# A nanobody against a DUF503 protein

The starting design is a 125-residue nanobody (VHH) that sits along the edge of a strand in its target, a DUF503 domain-containing protein from Bacillota.

Target sequence: MTVSVITVKLHAPWVHSLKGKRKIVRSLCEKLINKFHVSVIESGAQDVHQTIIISIAFLSNNTAIADSTCEAIGAFIEQSTDAEIVDLTVEQR

Starting nanobody: EVQLVESGGGLVQPGGSLRLSCAASGVDSSNSSMGWFRQAPGKGREFVATHRERPDGDRTNYADSVKGRFTISRDNAGNSVYLQMNSLRAEDTAVYYCLFIPNLRGLYSGSYSYWGQGTQVTVSS

The predicted pose of the binder on its target:
Amino acid sequence: MTVSVITVKLHAPWVHSLKGKRKIVRSLCEKLINKFHVSVIESGAQDVHQTIIISIAFLSNNTAIADSTCEAIGAFIEQSTDAEIVDLTVEQR
Amino acid sequence: EVQLVESGGGLVQPGGSLRLSCAASGVDSSNSSMGWFRQAPGKGREFVATHRERPDGDRTNYADSVKGRFTISRDNAGNSVYLQMNSLRAEDTAVYYCLFIPNLRGLYSGSYSYWGQGTQVTVSS
């Protein structure tokens, strides 16, 4: 059994308000939950308009499933938002 | 192993131009993102521009402070990114860092953002 945590830092240069940022964060988080049935939170930079930090956690039966799920999540984020990925970290246990 | 090498920095007068280059090696550049951040003395790193490869067409984004003056581009192979900087101002003085974000294609604990060593740009009369 593997626990995986992905933390993604995104930059949205067109965002100039906290309300505008929160709309992007909510949309992305909802898409991730619906597609992958994972736990998702905004995990940092909540007060920074152009910076989005989210963390995604899930369980897998083995490392092969964990690897493929993380790859799919990364591709899905890249396709699901116009915000730019500027950091991505993965932790597995 | 990913390696990023920046070049093209230097000293330039206000209103002048510079072109920065960043060459990536050890990468699969398909569906990847490359870009530029900068850091002025005593400040944090600031977003400048990105170029993202996508199946439906490439995407670029710019910081408001550089729109219309800076242009990001990428070579046909996707392993090098360039920043054409025109109409330079004193406020553009900084160390410019190249960023590479690969597509994910295998997993272990770690970071999937890669940074170069930086190249100094000084705009001064």

Every structure and every effect on binding described here is a model's prediction, and none has been measured. Numbering is sequential along each chain and follows no antibody scheme.

In CDR3, G110 and Y112 form backbone hydrogen bonds with the target's V90 and L88, while S109 and S113 bond to its Q92 backbone and D87. The nanobody's F37, L99 and I101 gather around target V86, and L107 reaches C70 on the neighbouring helix. CDR2 arginines R52 and R54 form salt bridges with target E84 and E78. Framework residues F47, N61 and D64 meet the target's H11 to H16 stretch.

Each candidate is made from, and compared with, the best design so far, called the incumbent. Substituted positions always belong to the nanobody.

## CDR3 between strand and helix

What happens with L to I at position 104, L to E at 107 and S to A at 111?

Prediction: The candidate ranks far worse, and the model cannot place it reliably. In the incumbent, L104 rests on target L88, L107 rests on C70, and S111 only grazes the strand. Glutamate may be unwelcome near the target's acidic D67 and E71, but its effect cannot be separated from the others.

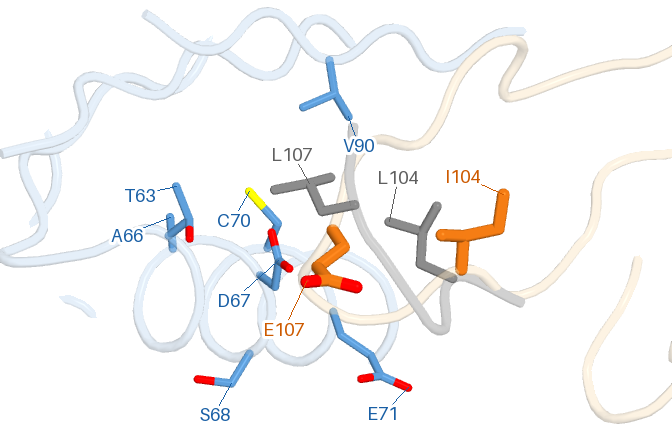
L to I at 104 and L to E at 107, overlaid on the earlier pose near target D67, C70, E71 and V90, with old side chains gray, new ones orange and target residues blue. Here and below, any dashes link polar atoms that lie close in one sampled model; the text follows the consensus of the predictions, so the two can differ.

How does G to S at position 110 fare?

Prediction: Binding is predicted to be severely impaired, with no dependable pose. G110 pairs backbone to backbone with target V90. Glycine probably allows a close approach or a backbone shape that even serine disturbs.

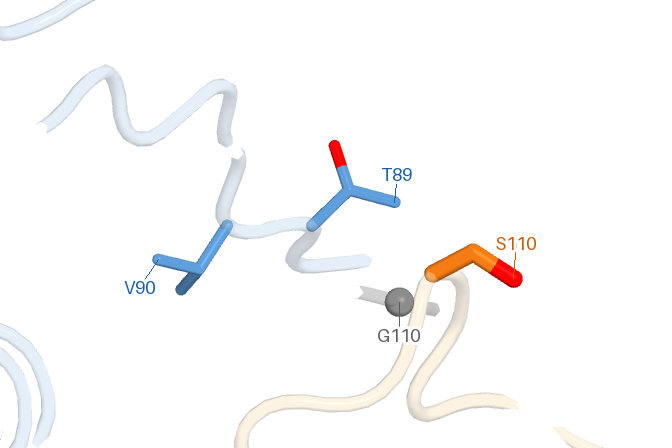
G to S at 110, beside target T89 and V90.

What about L to V at position 104, S to Q at 109 and S to A at 113?

Prediction: By the model, this candidate is much less likely to bind, and its placement is uncertain. The substitutions shorten the side chain on target L88, lengthen the one bonded to the Q92 backbone, and remove the hydroxyl facing D87. Any of them could contribute.

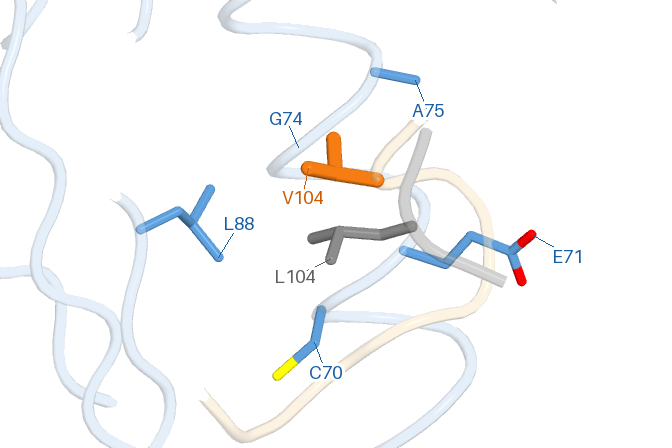
L to V at 104, overlaid on the earlier pose near target C70, E71, G74 and L88.

What does Y to G at position 108 do?

Prediction: It ranks better and becomes the incumbent. Y108 only brushes the target's V90 and Q92, and glycine makes similarly faint contact with these and D67. The contacts do not explain the gain, though glycine may help the loop turn toward the strand.

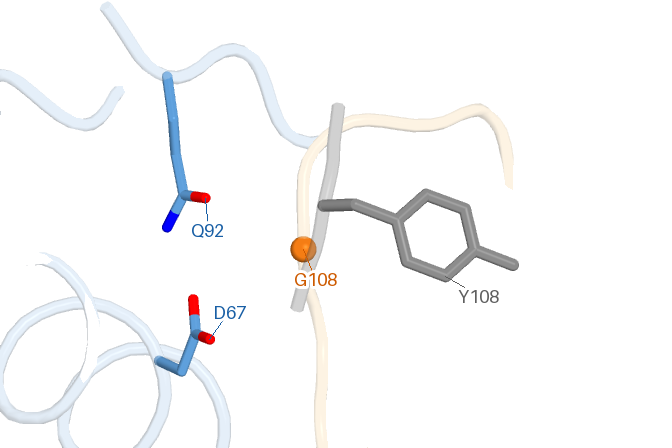
Y to G at 108, near target D67 and Q92.

How does L to Y at position 104 compare?

Prediction: The substitution is predicted to be neutral, so leucine stays. Leucine lies against target G74, E78 and L88, whereas tyrosine covers C70, E71, L88 and V90. The nanobody's R52 gains a salt bridge to target E78, while its R105 loses contact with E71. These exchanges seem to cancel out.

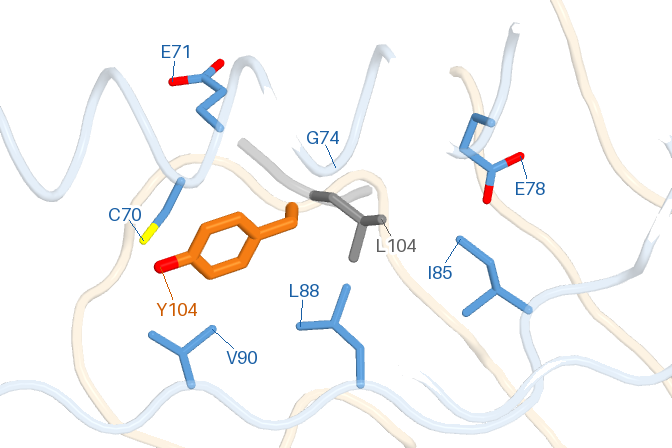
L to Y at 104, among target C70, E71, G74, E78, L88 and V90.

## The strand edge and the acidic patch

What follows from R to W at position 54 with G to W at 110?

Prediction: The pair ranks far worse and yields no trustworthy complex. Tryptophan cannot replace R54's salt bridge to target E78, and it adds great bulk opposite V90. Since serine alone is damaging at 110, that position could account for the result.

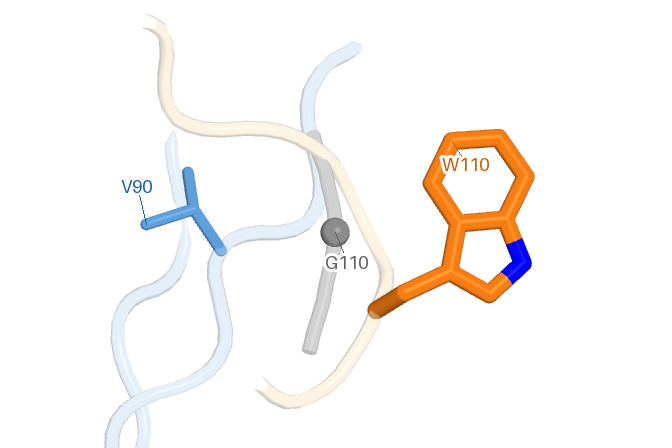
G to W at 110, opposite target V90.

What about T to K at position 50, R to H at 54 and S to L at 109?

Prediction: The combination is predicted to be strongly deleterious, leaving the pose unresolved. T50 normally sits against target E84. Histidine is shorter than the arginine bridging to E78 and usually uncharged, and leucine has no hydroxyl for the Q92 backbone. No single cause is isolated.

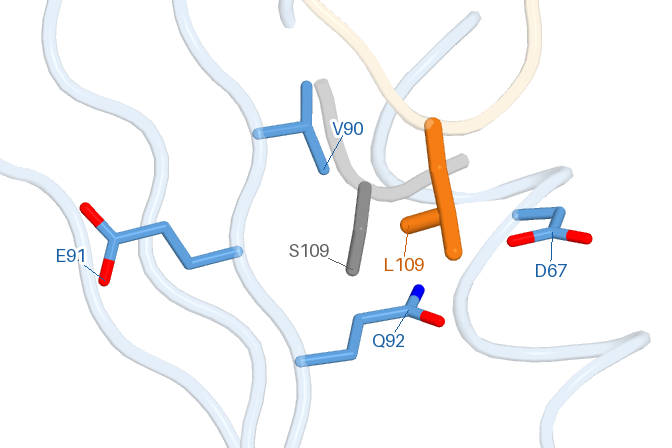
S to L at 109, near target D67, V90, E91 and Q92.

How do L to N at position 107 and Y to V at 112 fare?

Prediction: Binding becomes far less likely by the model, which finds no convincing arrangement. L107 covers target C70 and V90, and Y112 covers L88 and V90. A polar replacement and a smaller one probably leave this hydrophobic surface poorly covered.

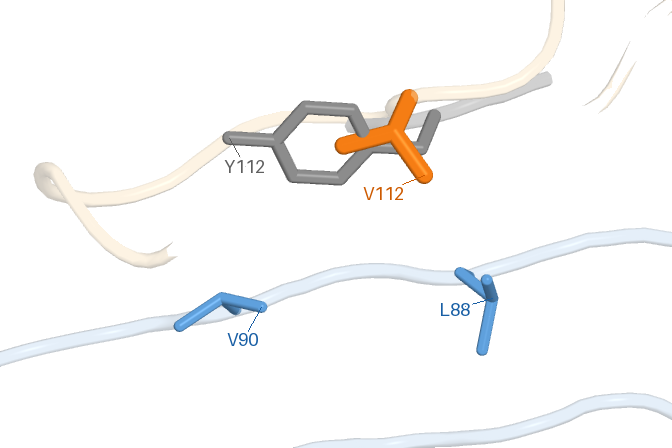
Y to V at 112, beside target L88 and V90.

What is the effect of S to Y at position 113?

Prediction: This substitution alone ranks far worse, with no reliable docking. S113 fits against target D87 and hydrogen-bonds to it. Tyrosine carries its hydroxyl much farther out, on a ring that may not fit here.

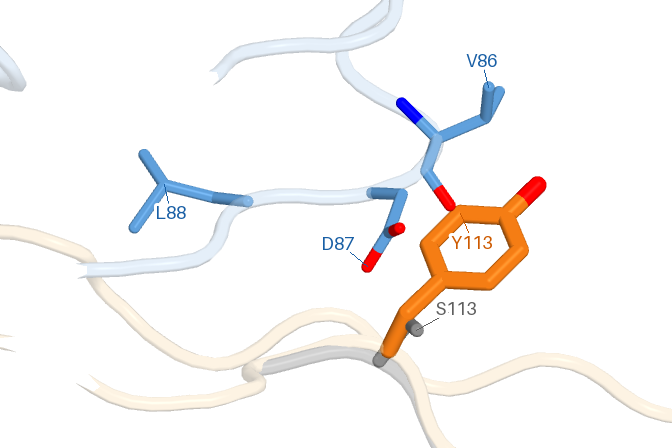
S to Y at 113, overlaid on the earlier pose beside target V86, D87 and L88.

What happens with R to N at position 54, L to I at 104 and G to D at 108?

Prediction: Together they are predicted to impair binding greatly, and no clear pose emerges. The candidate gives up the charge paired with target E78, reshapes the side chain against G74 and L88, and puts an acid near D67. Charge mismatch is one plausible explanation.

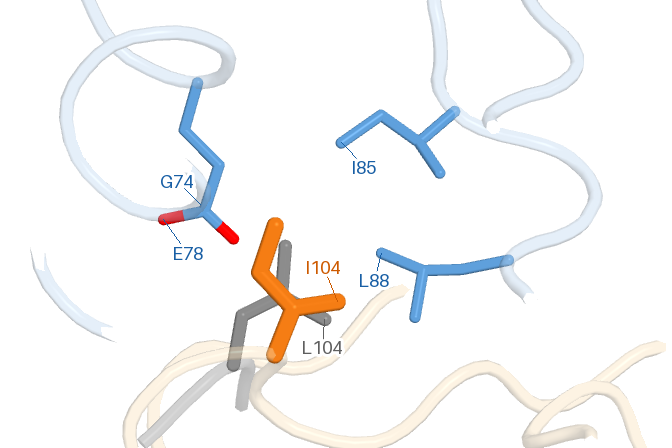
L to I at 104, near target G74, E78, I85 and L88.

How do R to N at position 59 and S to N at 111 compare with the incumbent?

Prediction: They rank worse. N111 gains a hydrogen bond to target T89, but position 59 loses its salt bridge to D82 and keeps no lasting contact. The lost charge pair may outweigh the new bond.

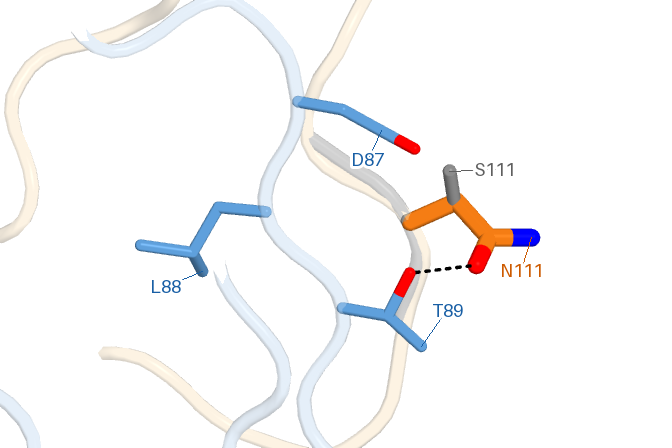
S to N at 111, beside target D87, L88 and T89.

## The helix face and the surrounding loops

What comes of L to N at position 104 with R to H at 105?

Prediction: The model finds this candidate less likely to bind. N104 leaves the target's G74, E78 and L88 and just grazes E71. H105 moves onto G74 and L88, away from E71 where arginine lay. Histidine may be an incomplete substitute for leucine's nonpolar packing.

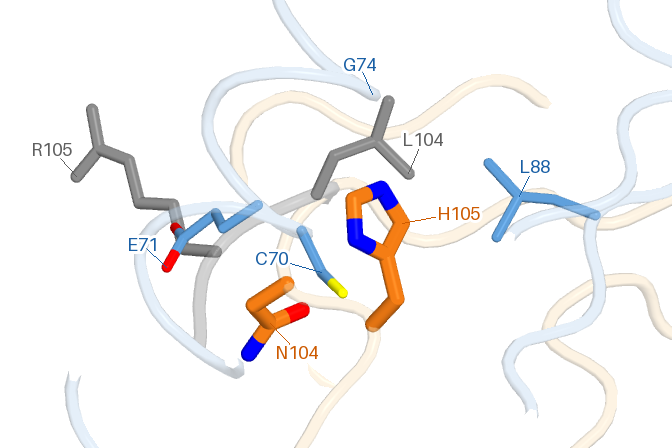
L to N at 104 and R to H at 105, with the old binder overlaid on the new pose, near target E71, G74 and L88.

What about S to A at position 33 and S to T at 111?

Prediction: The pair ranks far better, and both substitutions are carried forward. Position 33, in CDR1, has no steady target contact before or after, and T111 touches target D87 to T89 as lightly as serine does. Elsewhere, R59 gains a salt bridge to target E78, a bond to the T81 backbone and packing on D82, while L104 leaves L88. The benefit may be indirect, perhaps through threonine's preference for strands, but neither substitution is tested alone.

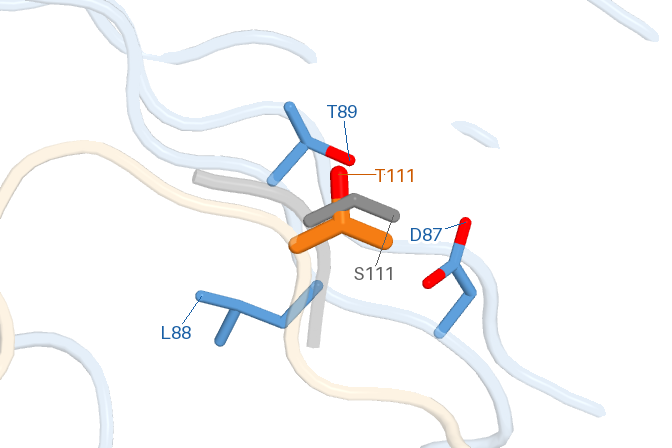
S to T at 111, alongside target D87, L88 and T89.

How does S to V at position 29 fare with L to Y at 104?

Prediction: The result is predicted to be strongly deleterious. Position 29 stays off the target. Tyrosine extends leucine's contact with target G74 to A75, E78, I85 and L88, but R59 loses its salt bridges to E78 and E84. The ring may disturb that acidic patch from this placement, or valine may act indirectly.

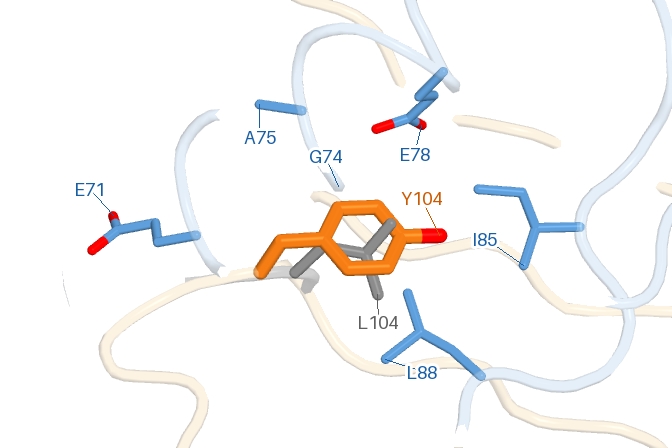
L to Y at 104, near target G74, A75, E78, I85 and L88.

What do T to R at position 50 and S to T at 109 do?

Prediction: They rank far worse. R50 forms salt bridges with target E78 and E84, and T109 keeps the Q92 backbone bond while touching E91. However, the nanobody shifts: its F47 leaves target H11 and P13 for E84, and R54 loses its bridge to E78. Another arginine may simply compete for acids that already have partners.

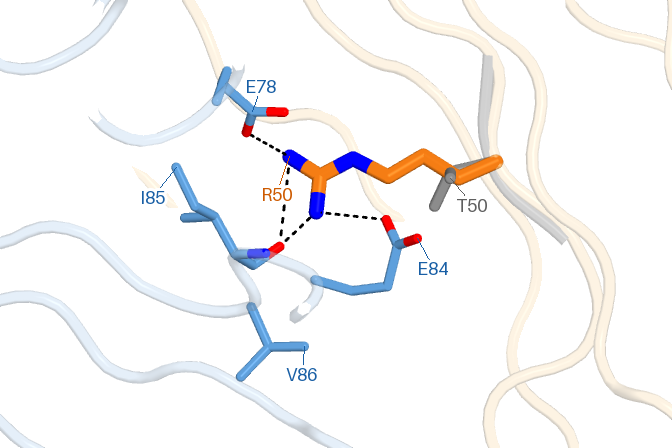
T to R at 50, with the old binder overlaid on the new pose, near target E78, E84, I85 and V86.

What happens when S to V at position 29 accompanies G to Y at 108?

Prediction: Binding is predicted to suffer greatly. V29 again has no stable target contact. The restored tyrosine leans on target D67 and R59 gains a bond to the D82 backbone, but R54 and R59 both lose their bridges to E78. This agrees with the earlier preference for glycine at 108, although V29 is shared with another poorly ranked candidate.

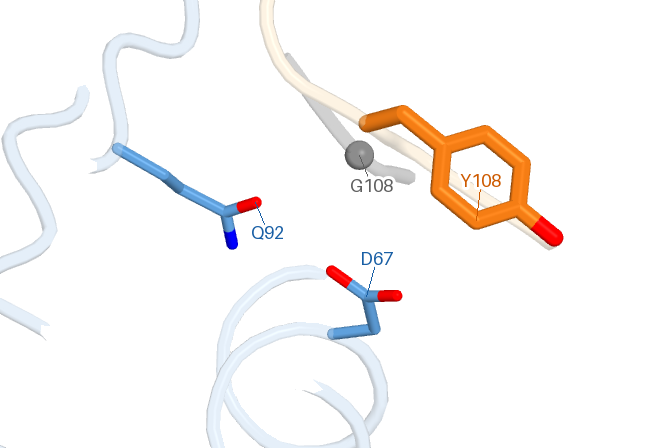
G to Y at 108, near target D67 and Q92.

What does L to V at position 104 do by itself?

Prediction: It ranks worse. Valine still touches target G74, but G106 loses its backbone bond to target E71, and L107 comes off C70 and E71. The shorter, branched side chain seems to change how the loop meets the helix.

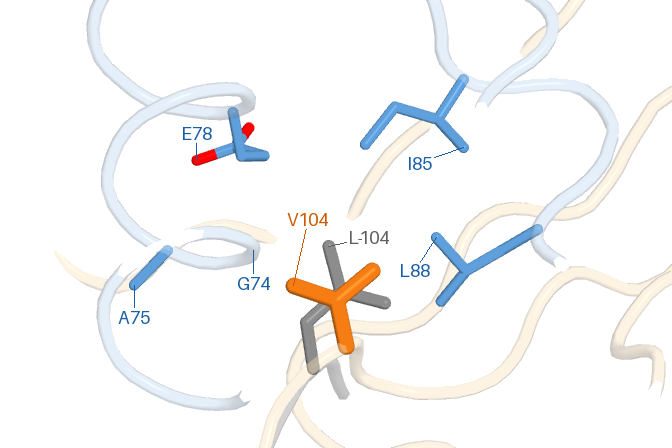
L to V at 104, near target G74, A75, E78 and L88.

How do N to G at position 31, E to I at 53 and L to Y at 104 fare?

Prediction: This candidate is more likely to bind, by the model, and becomes the incumbent. Positions 31 and 53 make no persistent target contact in either form. Y104 trades leucine's contact with target G74 for C70, E71, L88 and V90, while G106 and L107 give up their helix contacts. The ring bridges helix and strand, but similar packing was neutral earlier, so the CDR1 and CDR2 substitutions or the changed background may matter.

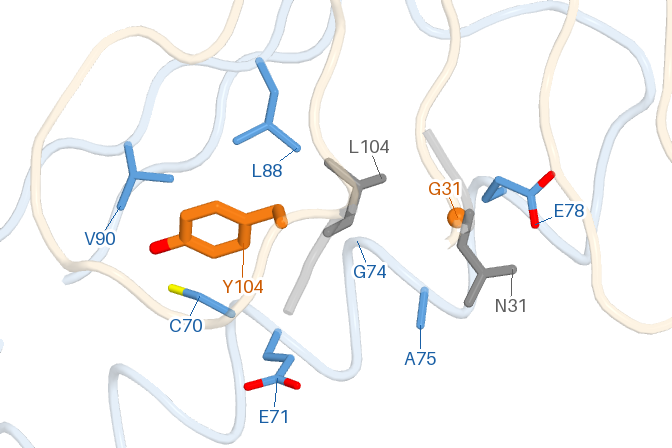
L to Y at 104 and N to G at 31, shown with target C70, E71, L88 and V90.

What about T to S at position 50 and G to S at 106?

Prediction: The pair ranks far worse, and the incumbent stays. S50 retains little of threonine's contact with target E84. S106 settles on target C70, which glycine does not cover, while Y104 moves from C70, E71 and V90 toward G74 and I85. Serine may displace the ring, though the loss at 50 could also count.

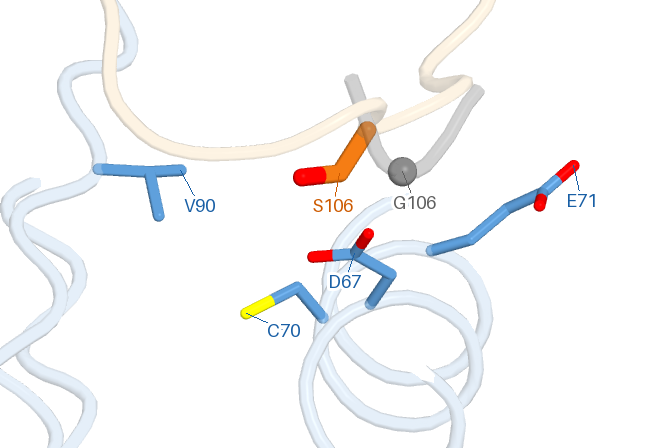
G to S at 106, near target D67, C70, E71 and V90.

## What the target asks of a binder

The best design overall carries N to G at 31, S to A at 33, E to I at 53, L to Y at 104, Y to G at 108 and S to T at 111. It ranks far better than the start, and its interface is predicted with confidence.

Final nanobody: EVQLVESGGGLVQPGGSLRLSCAASGVDSSGSAMGWFRQAPGKGREFVATHRIRPDGDRTNYADSVKGRFTISRDNAGNSVYLQMNSLRAEDTAVYYCLFIPNYRGLGSGTYSYWGQGTQVTVSS

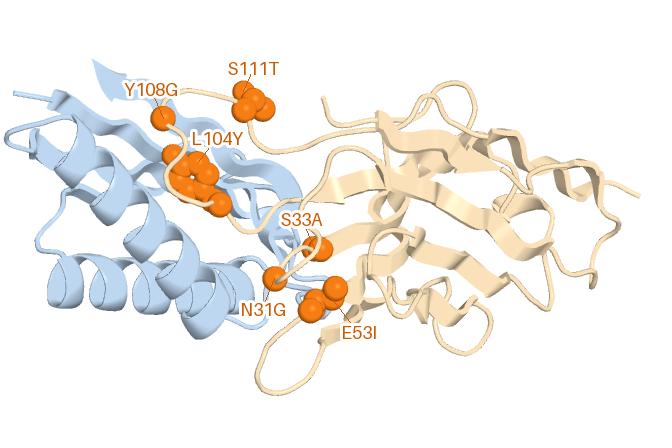
The final complex, with the target pale blue, the nanobody pale orange and side chains that differ from the start as orange spheres.

Along the target's D87 to Q92 strand, the predictions favor backbone pairing through G110 and Y112, flanked by small hydroxyl side chains at 109 and 113. Single substitutions give the clearest evidence: keep glycine at 110, avoid a bulky ring at 113, and prefer glycine to tyrosine at 108.

The favored design covers target V86 with hydrophobic F37, L99 and I101, and holds F47 against H11 and P13, although these positions are never varied. Between helix and strand, position 104 suits leucine or, depending on its surroundings, a tyrosine spanning target C70, E71, L88 and V90. Valine there is disfavored.

At the target's acidic E78, D82 and E84, the predictions favor arginines at 52, 54 and 59, with threonine at 50. Evidence from combined substitutions suggests avoiding the loss of these salt bridges, a further positive charge at 50, acids at 107 or 108, and new contacts that come at the cost of the established pose.